# Shaping a minibinder against a Nonomuraea Ig-like protein

The starting design is a 94-residue minibinder that lays two strands and a helix against its target, an Ig-like domain-containing protein from Nonomuraea, shown here as what may be a single domain. Every structure and verdict on binding below comes from computation, not experiment.

Target: MVGWCIAVLGAAMLAAPSTQAAGGYICVTGEFSQGRVSAENCAGNGLRDVTVIIWYGDAGTYTCRNATFYPLASHLEATGCAV

Starting design: GFNMYDFKVKVPRKDKKDFEKIIAAVKEKMEEEVDDEEIVEKIAKQLEENEEELEEYVKGKNHVPINFAILEKDDDGNPTMYRLRIELEFEDEN

The binder's second strand makes backbone hydrogen bonds with the target's Leu72 and Ser74. Its third helix lies against the target's Pro71 and Leu72, while its second and third strands reach the target's Ile26, Trp55 and Asn41.

Replacements are always in the binder, and residues belong to the binder unless assigned to the target. Each variant is compared with the reference, the best design so far.

## 1. What happens with proline in place of Phe2 and phenylalanine in place of Glu53?

Phe2, in a loop, rests on the target's Val28, Trp55 and Tyr56. Glu53, in the third helix, meets the target's Pro71 and Leu72.

The variant ranks far lower and has no reliable pose. Proline restricts the backbone and phenylalanine adds rigid bulk, so either could be responsible.

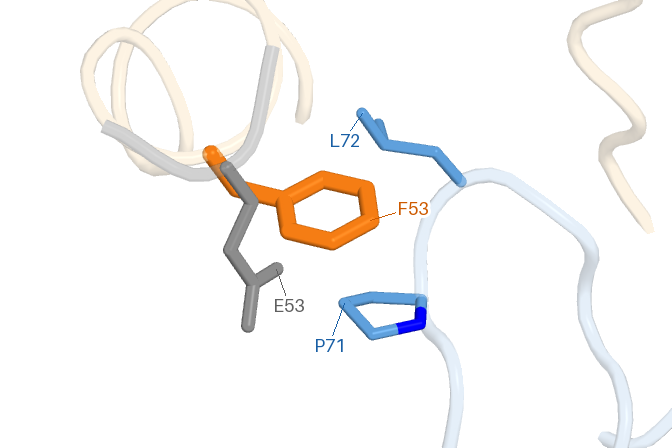
Phenylalanine in place of Glu53, overlaid on the earlier pose by the target's Pro71 and Leu72, with the old side chain gray, the new orange and target residues blue. Only one of the repeated predictions is pictured each time, with dashes for its possible hydrogen bonds; some don't hold up in repeat predictions, and the text doesn't count them.

## 2. How do histidine in place of Phe2 and valine in place of Ile70 fare?

Phe2 still sits on the target's Val28, Trp55 and Tyr56, while Ile70, in the second strand, has no lasting target contact.

This variant outperforms the start in silico and becomes the reference, carrying both replacements forward. Neither new residue holds a contact, so the gain is unexplained, but Phe2's packing appears dispensable.

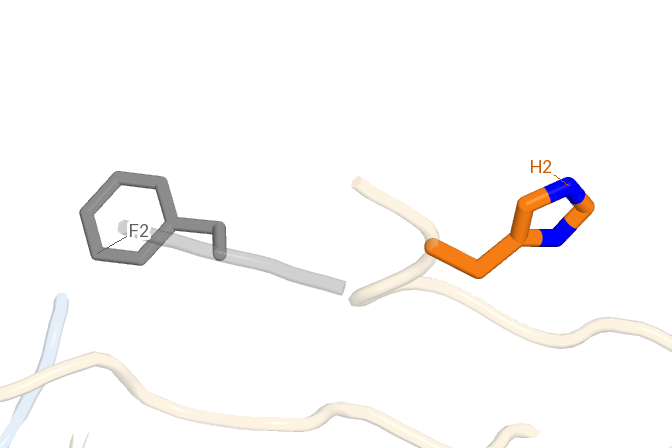
Histidine in place of Phe2, superimposed, with no target residue near enough to draw.

## 3. What about histidine in place of Asn3 and alanine in place of Leu71?

Asn3 is a loop residue without a steady target contact. Leu71, in the second strand, leans on the target's Trp55.

The pair scores far below the reference, and its placement becomes uncertain. Alanine's methyl group may be too short to cover the tryptophan ring.

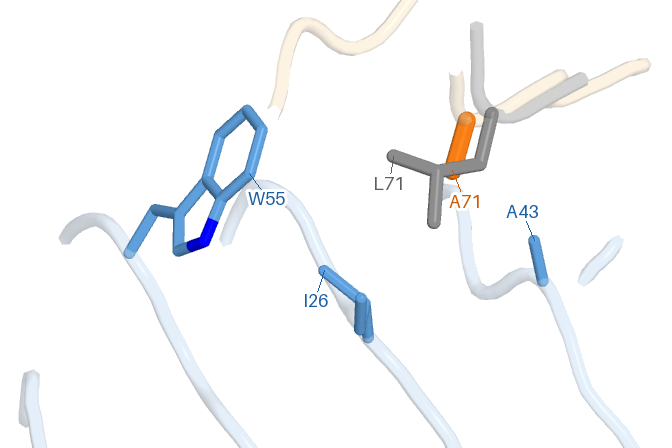
Alanine in place of Leu71, near the target's Ile26, Ala43 and Trp55.

## 4. And isoleucine in place of Met4, with alanine in place of Leu71?

Met4, in the first strand, does not engage the target, whereas Leu71 touches the target's Trp55.

In silico, the variant underperforms badly and has no dependable pose. Suspicion falls on the alanine it shares with the previous variant.

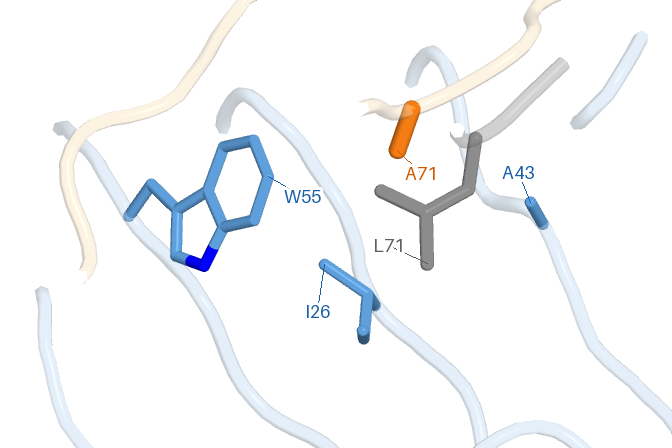
Alanine in place of Leu71, with the target's Ile26, Ala43 and Trp55.

## 5. What follows from valine in place of Leu54 and glycine in place of Ala69?

Leu54 reaches from the third helix to the target's Leu72. Ala69, in the second strand, touches the target's Asn41 and hydrogen-bonds through its backbone to the target's Ser74.

These replacements are expected to reduce affinity sharply, and no clear pose emerges. Valine shortens a hydrophobic contact and glycine may loosen the strand, but their effects cannot be separated.

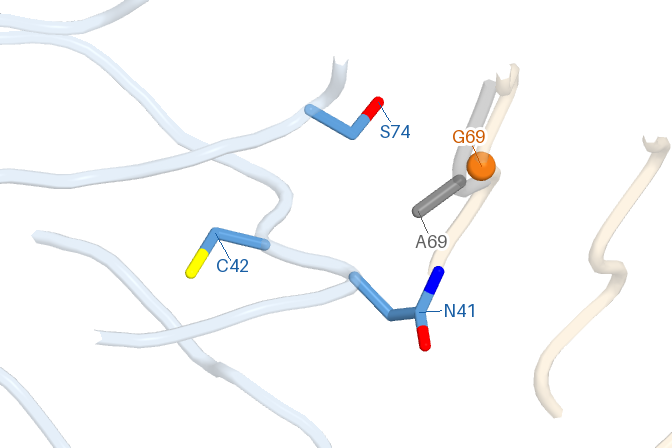
Glycine in place of Ala69, overlaid on the earlier pose by the target's Asn41, Cys42 and Ser74.

## 6. How does phenylalanine fare in place of both Tyr57 and Leu71?

Tyr57, in the third helix, contacts the target's Leu72, and Leu71 contacts the target's Trp55.

The variant ranks much lower, with no trustworthy placement. Position 71 may need leucine's shape as well as its hydrophobicity, though losing the tyrosine hydroxyl could also matter.

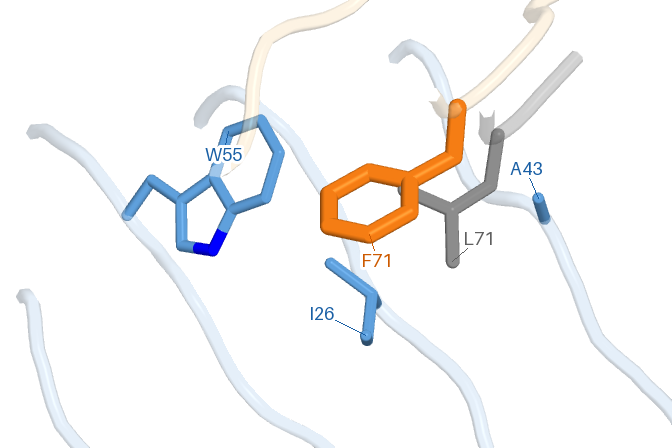
Phenylalanine in place of Leu71, overlaid on the earlier pose by the target's Ile26, Ala43 and Trp55.

## 7. What comes of alanine in place of Leu71 and valine in place of Lys73?

Both lie in the second strand, where Leu71 meets the target's Trp55 and Lys73 makes no persistent contact.

The result scores far below the reference and lacks a convincing pose. Alanine at 71 has now fared this way with three different partners, suggesting that leucine's packing matters.

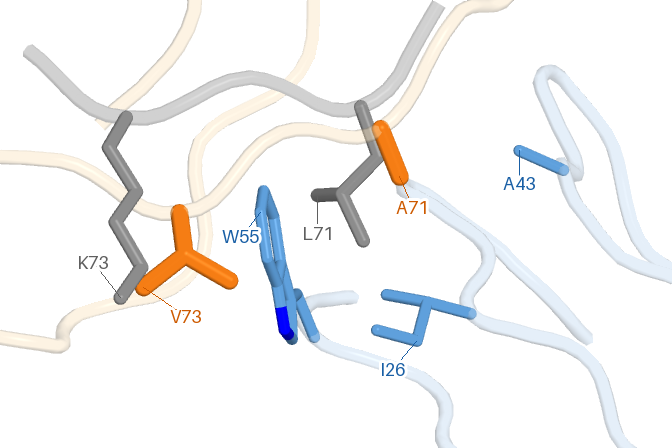
Alanine in place of Leu71 and valine in place of Lys73, with the target's Ile26, Ala43 and Trp55.

## 8. What about phenylalanine in place of Leu47 and tryptophan in place of Tyr57?

Leu47, in the second helix, only grazes the target's Leu72, while Tyr57 sits against it.

A large drop in affinity is predicted, and the pose is unresolved. The bigger rings may crowd the space around that target leucine.

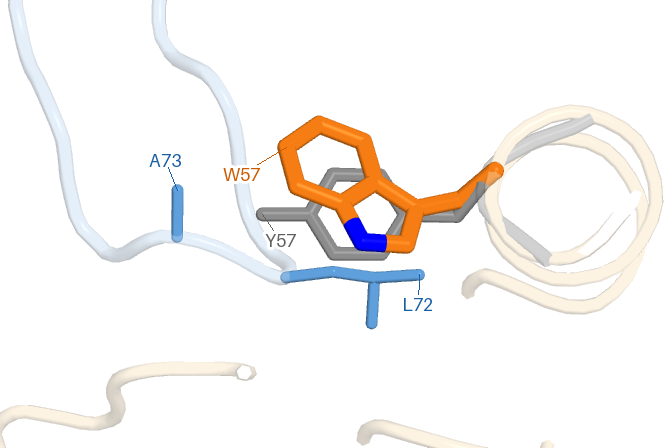
Tryptophan in place of Tyr57, overlaid on the earlier pose by the target's Leu72 and Ala73.

## 9. How do isoleucine in place of Gln46 and leucine in place of Ile66 fare?

Gln46, in the second helix, has no steady target contact. Ile66, in the second strand, rests on the target's Leu72.

The variant ranks far higher and becomes the reference, keeping both replacements. Ile46 now packs against the target's Pro71, while Leu66 only brushes the target's Leu72. Asn67 gains hydrogen bonds to the target's Asn41 and to the backbone of its Ala73.

A hydrophobic side chain plausibly suits proline's nonpolar ring, and the strand may sit better, but neither replacement is tested alone.

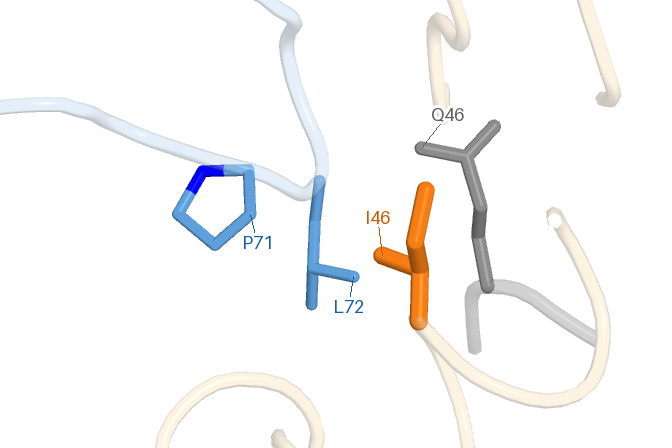
Isoleucine in place of Gln46, beside the target's Pro71 and Leu72.

## 10. What happens with histidine in place of Asn3 and valine in place of Lys73?

Neither original residue holds on to the target.

The variant underperforms the new reference in silico. The new side chains make no steady contacts either, but Asn67 loses its hydrogen bond to the target's Asn41, an indirect change that may explain the decline. A pose survives, further implicating Ala71 in variants 3 and 7, although the reference has since changed.

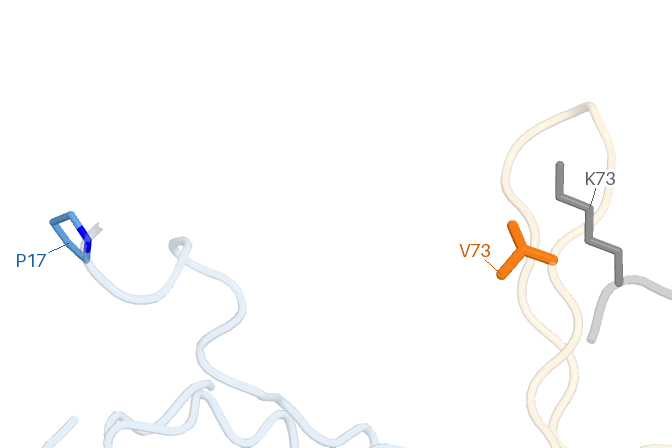
Valine in place of Lys73, with the target's Pro17.

## 11. And histidine in place of Asn3, with leucine in place of Arg83?

Asn3 has no stable target contact, while Arg83, in the third strand, lies against the target's Asn41.

This pair scores about level with the reference, which stays. His3 remains unengaged and Leu83 keeps the packing, suggesting that this contact needs no positive charge.

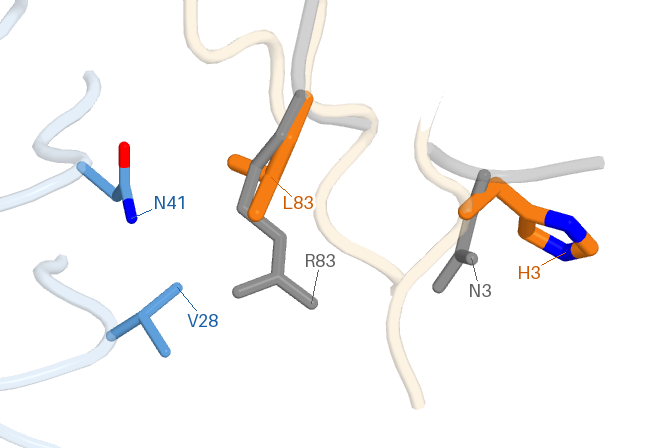
Leucine in place of Arg83 and histidine in place of Asn3, with the target's Val28 and Asn41.

## 12. What do isoleucine in place of Val26 and valine in place of Leu84 do?

Val26, in the first helix, and Leu84, in the third strand, both lack lasting target contacts.

The ranking is essentially unchanged, and neither replacement is kept. The new residues also stay off the target, as might be expected of conservative changes outside the interface.

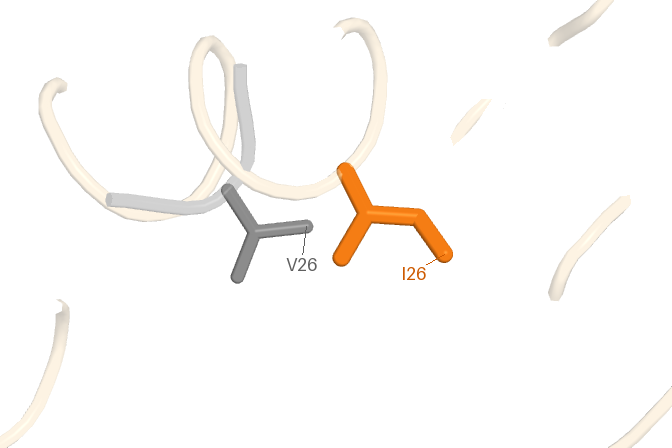
Isoleucine in place of the binder's Val26, with no target residue near enough to draw.

## 13. How about valine in place of Lys73 and leucine in place of Arg83?

Lys73 does not engage the target, and Arg83 touches the target's Asn41.

Predicted affinity holds about steady, so the reference remains. Val73 adds no contact, and Leu83 again takes over the packing. Since His3 and Val73 each pass alongside Leu83, neither is clearly to blame for variant 10.

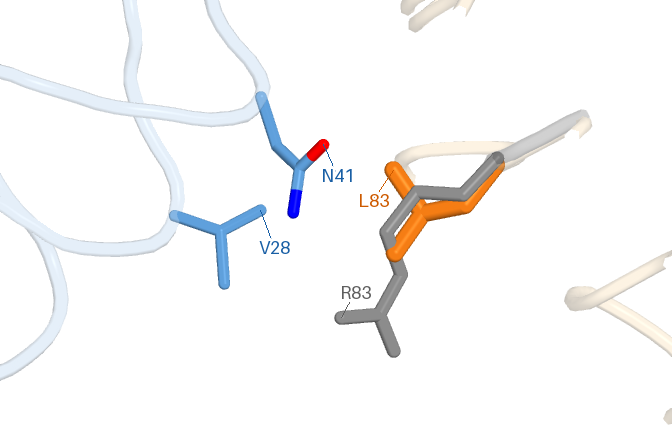
Leucine in place of Arg83, near the target's Val28 and Asn41.

## 14. What comes of isoleucine in place of Met4 and leucine in place of Phe68?

Met4 makes no steady target contact. Phe68, in the second strand, presses on the target's Leu72.

The variant ranks lower. Ile4 stays unengaged, Leu68 still reaches the target's Leu72, and Arg83 gains a hydrogen bond to the target's Asn41. However, Ile46 loses its contact with the target's Pro71, perhaps because the smaller residue at 68 lets the interface shift.

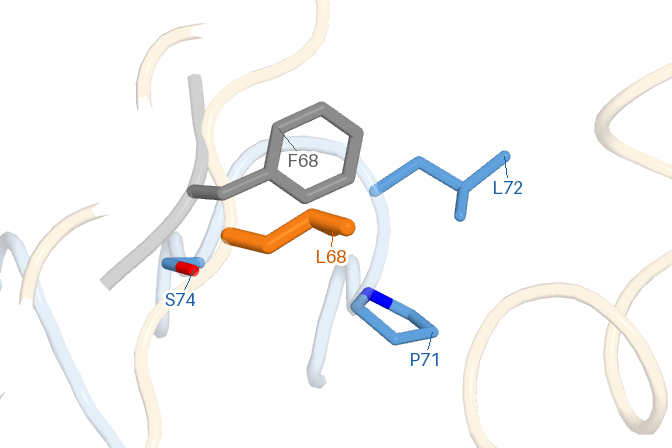
Leucine in place of Phe68, by the target's Pro71, Leu72 and Ser74.

## 15. What follows from lysine in place of Leu47 and phenylalanine in place of Leu66?

Both leucines merely skim the target's Leu72.

The pair scores far below the reference, with no credible pose. A charge in hydrophobic surroundings or an oversized ring could disturb the binder's own packing, even where target contact is slight.

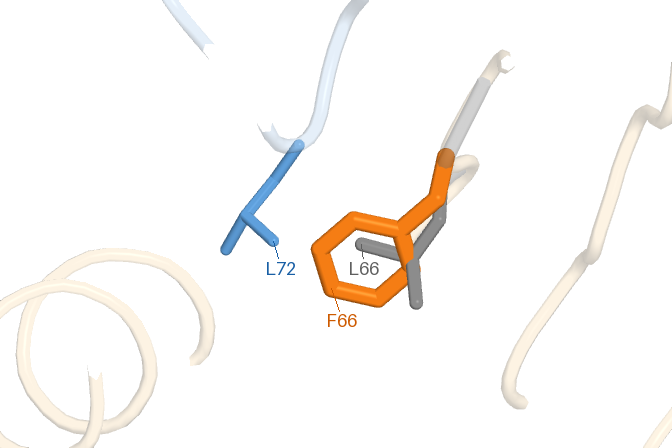
Phenylalanine in place of Leu66, overlaid on the earlier pose by the target's Leu72.

## 16. How do valine in place of Leu54 and phenylalanine in place of Met81 fare?

Leu54 touches the target's Leu72. Met81, in the third strand, nestles among the target's Ile26, Val28, Ala43 and Trp55.

Affinity is expected to fall steeply, and the binder has no reliable placement. A rigid ring may fit this patch less well than flexible methionine, but Val54 also appears in variant 5 and could account for both results.

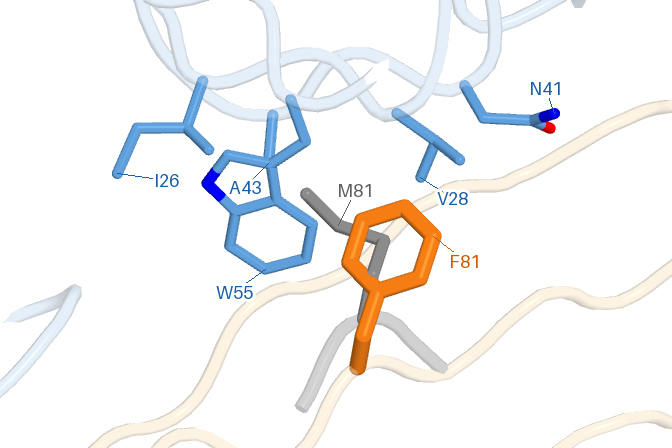
Phenylalanine in place of Met81, overlaid on the earlier pose by the target's Ile26, Val28, Asn41, Ala43 and Trp55.

## What this target wants

Variant 9 is the best overall, ranking far above the start with a confidently predicted interface. It carries His2, Ile46, Leu66 and Val70.

Final design: GHNMYDFKVKVPRKDKKDFEKIIAAVKEKMEEEVDDEEIVEKIAKILEENEEELEEYVKGKNHVPLNFAVLEKDDDGNPTMYRLRIELEFEDEN

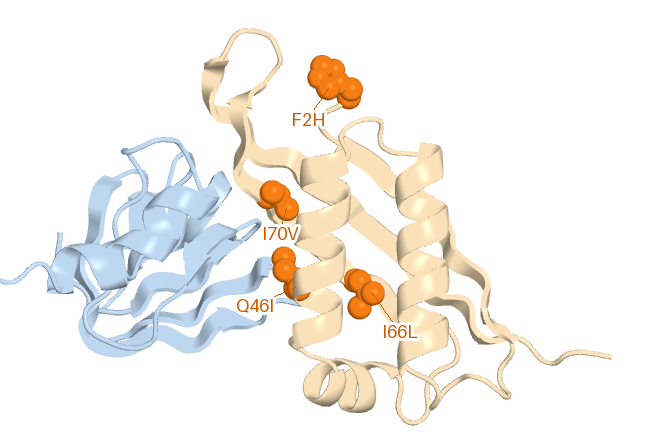
The final complex, with the target pale blue, the binder pale orange and side chains that differ from the start as orange spheres.

The predictions favor a binder strand that hydrogen-bonds to the target's Leu72 and Ser74 through the backbone at positions 67 and 69. Asparagine at 67 adds bonds to the target's Asn41 and Ala73. Around the target's Leu72, they favor hydrophobic packing from Leu54, Tyr57 and Phe68, while Ile46 joins Asn50 and Glu53 against the target's Pro71. Leu71 and Met81 supply nonpolar cover for the target's Trp55 patch, and position 83 accepts arginine or leucine.

The clearest thing to avoid is shrinking Leu71 to alanine. With less certainty, since replacements come in pairs, the predictions also disfavor shortening Leu54 or Phe68, glycine at 69, lysine at 47, and new or larger rings at 47, 53, 57, 66, 71 and 81.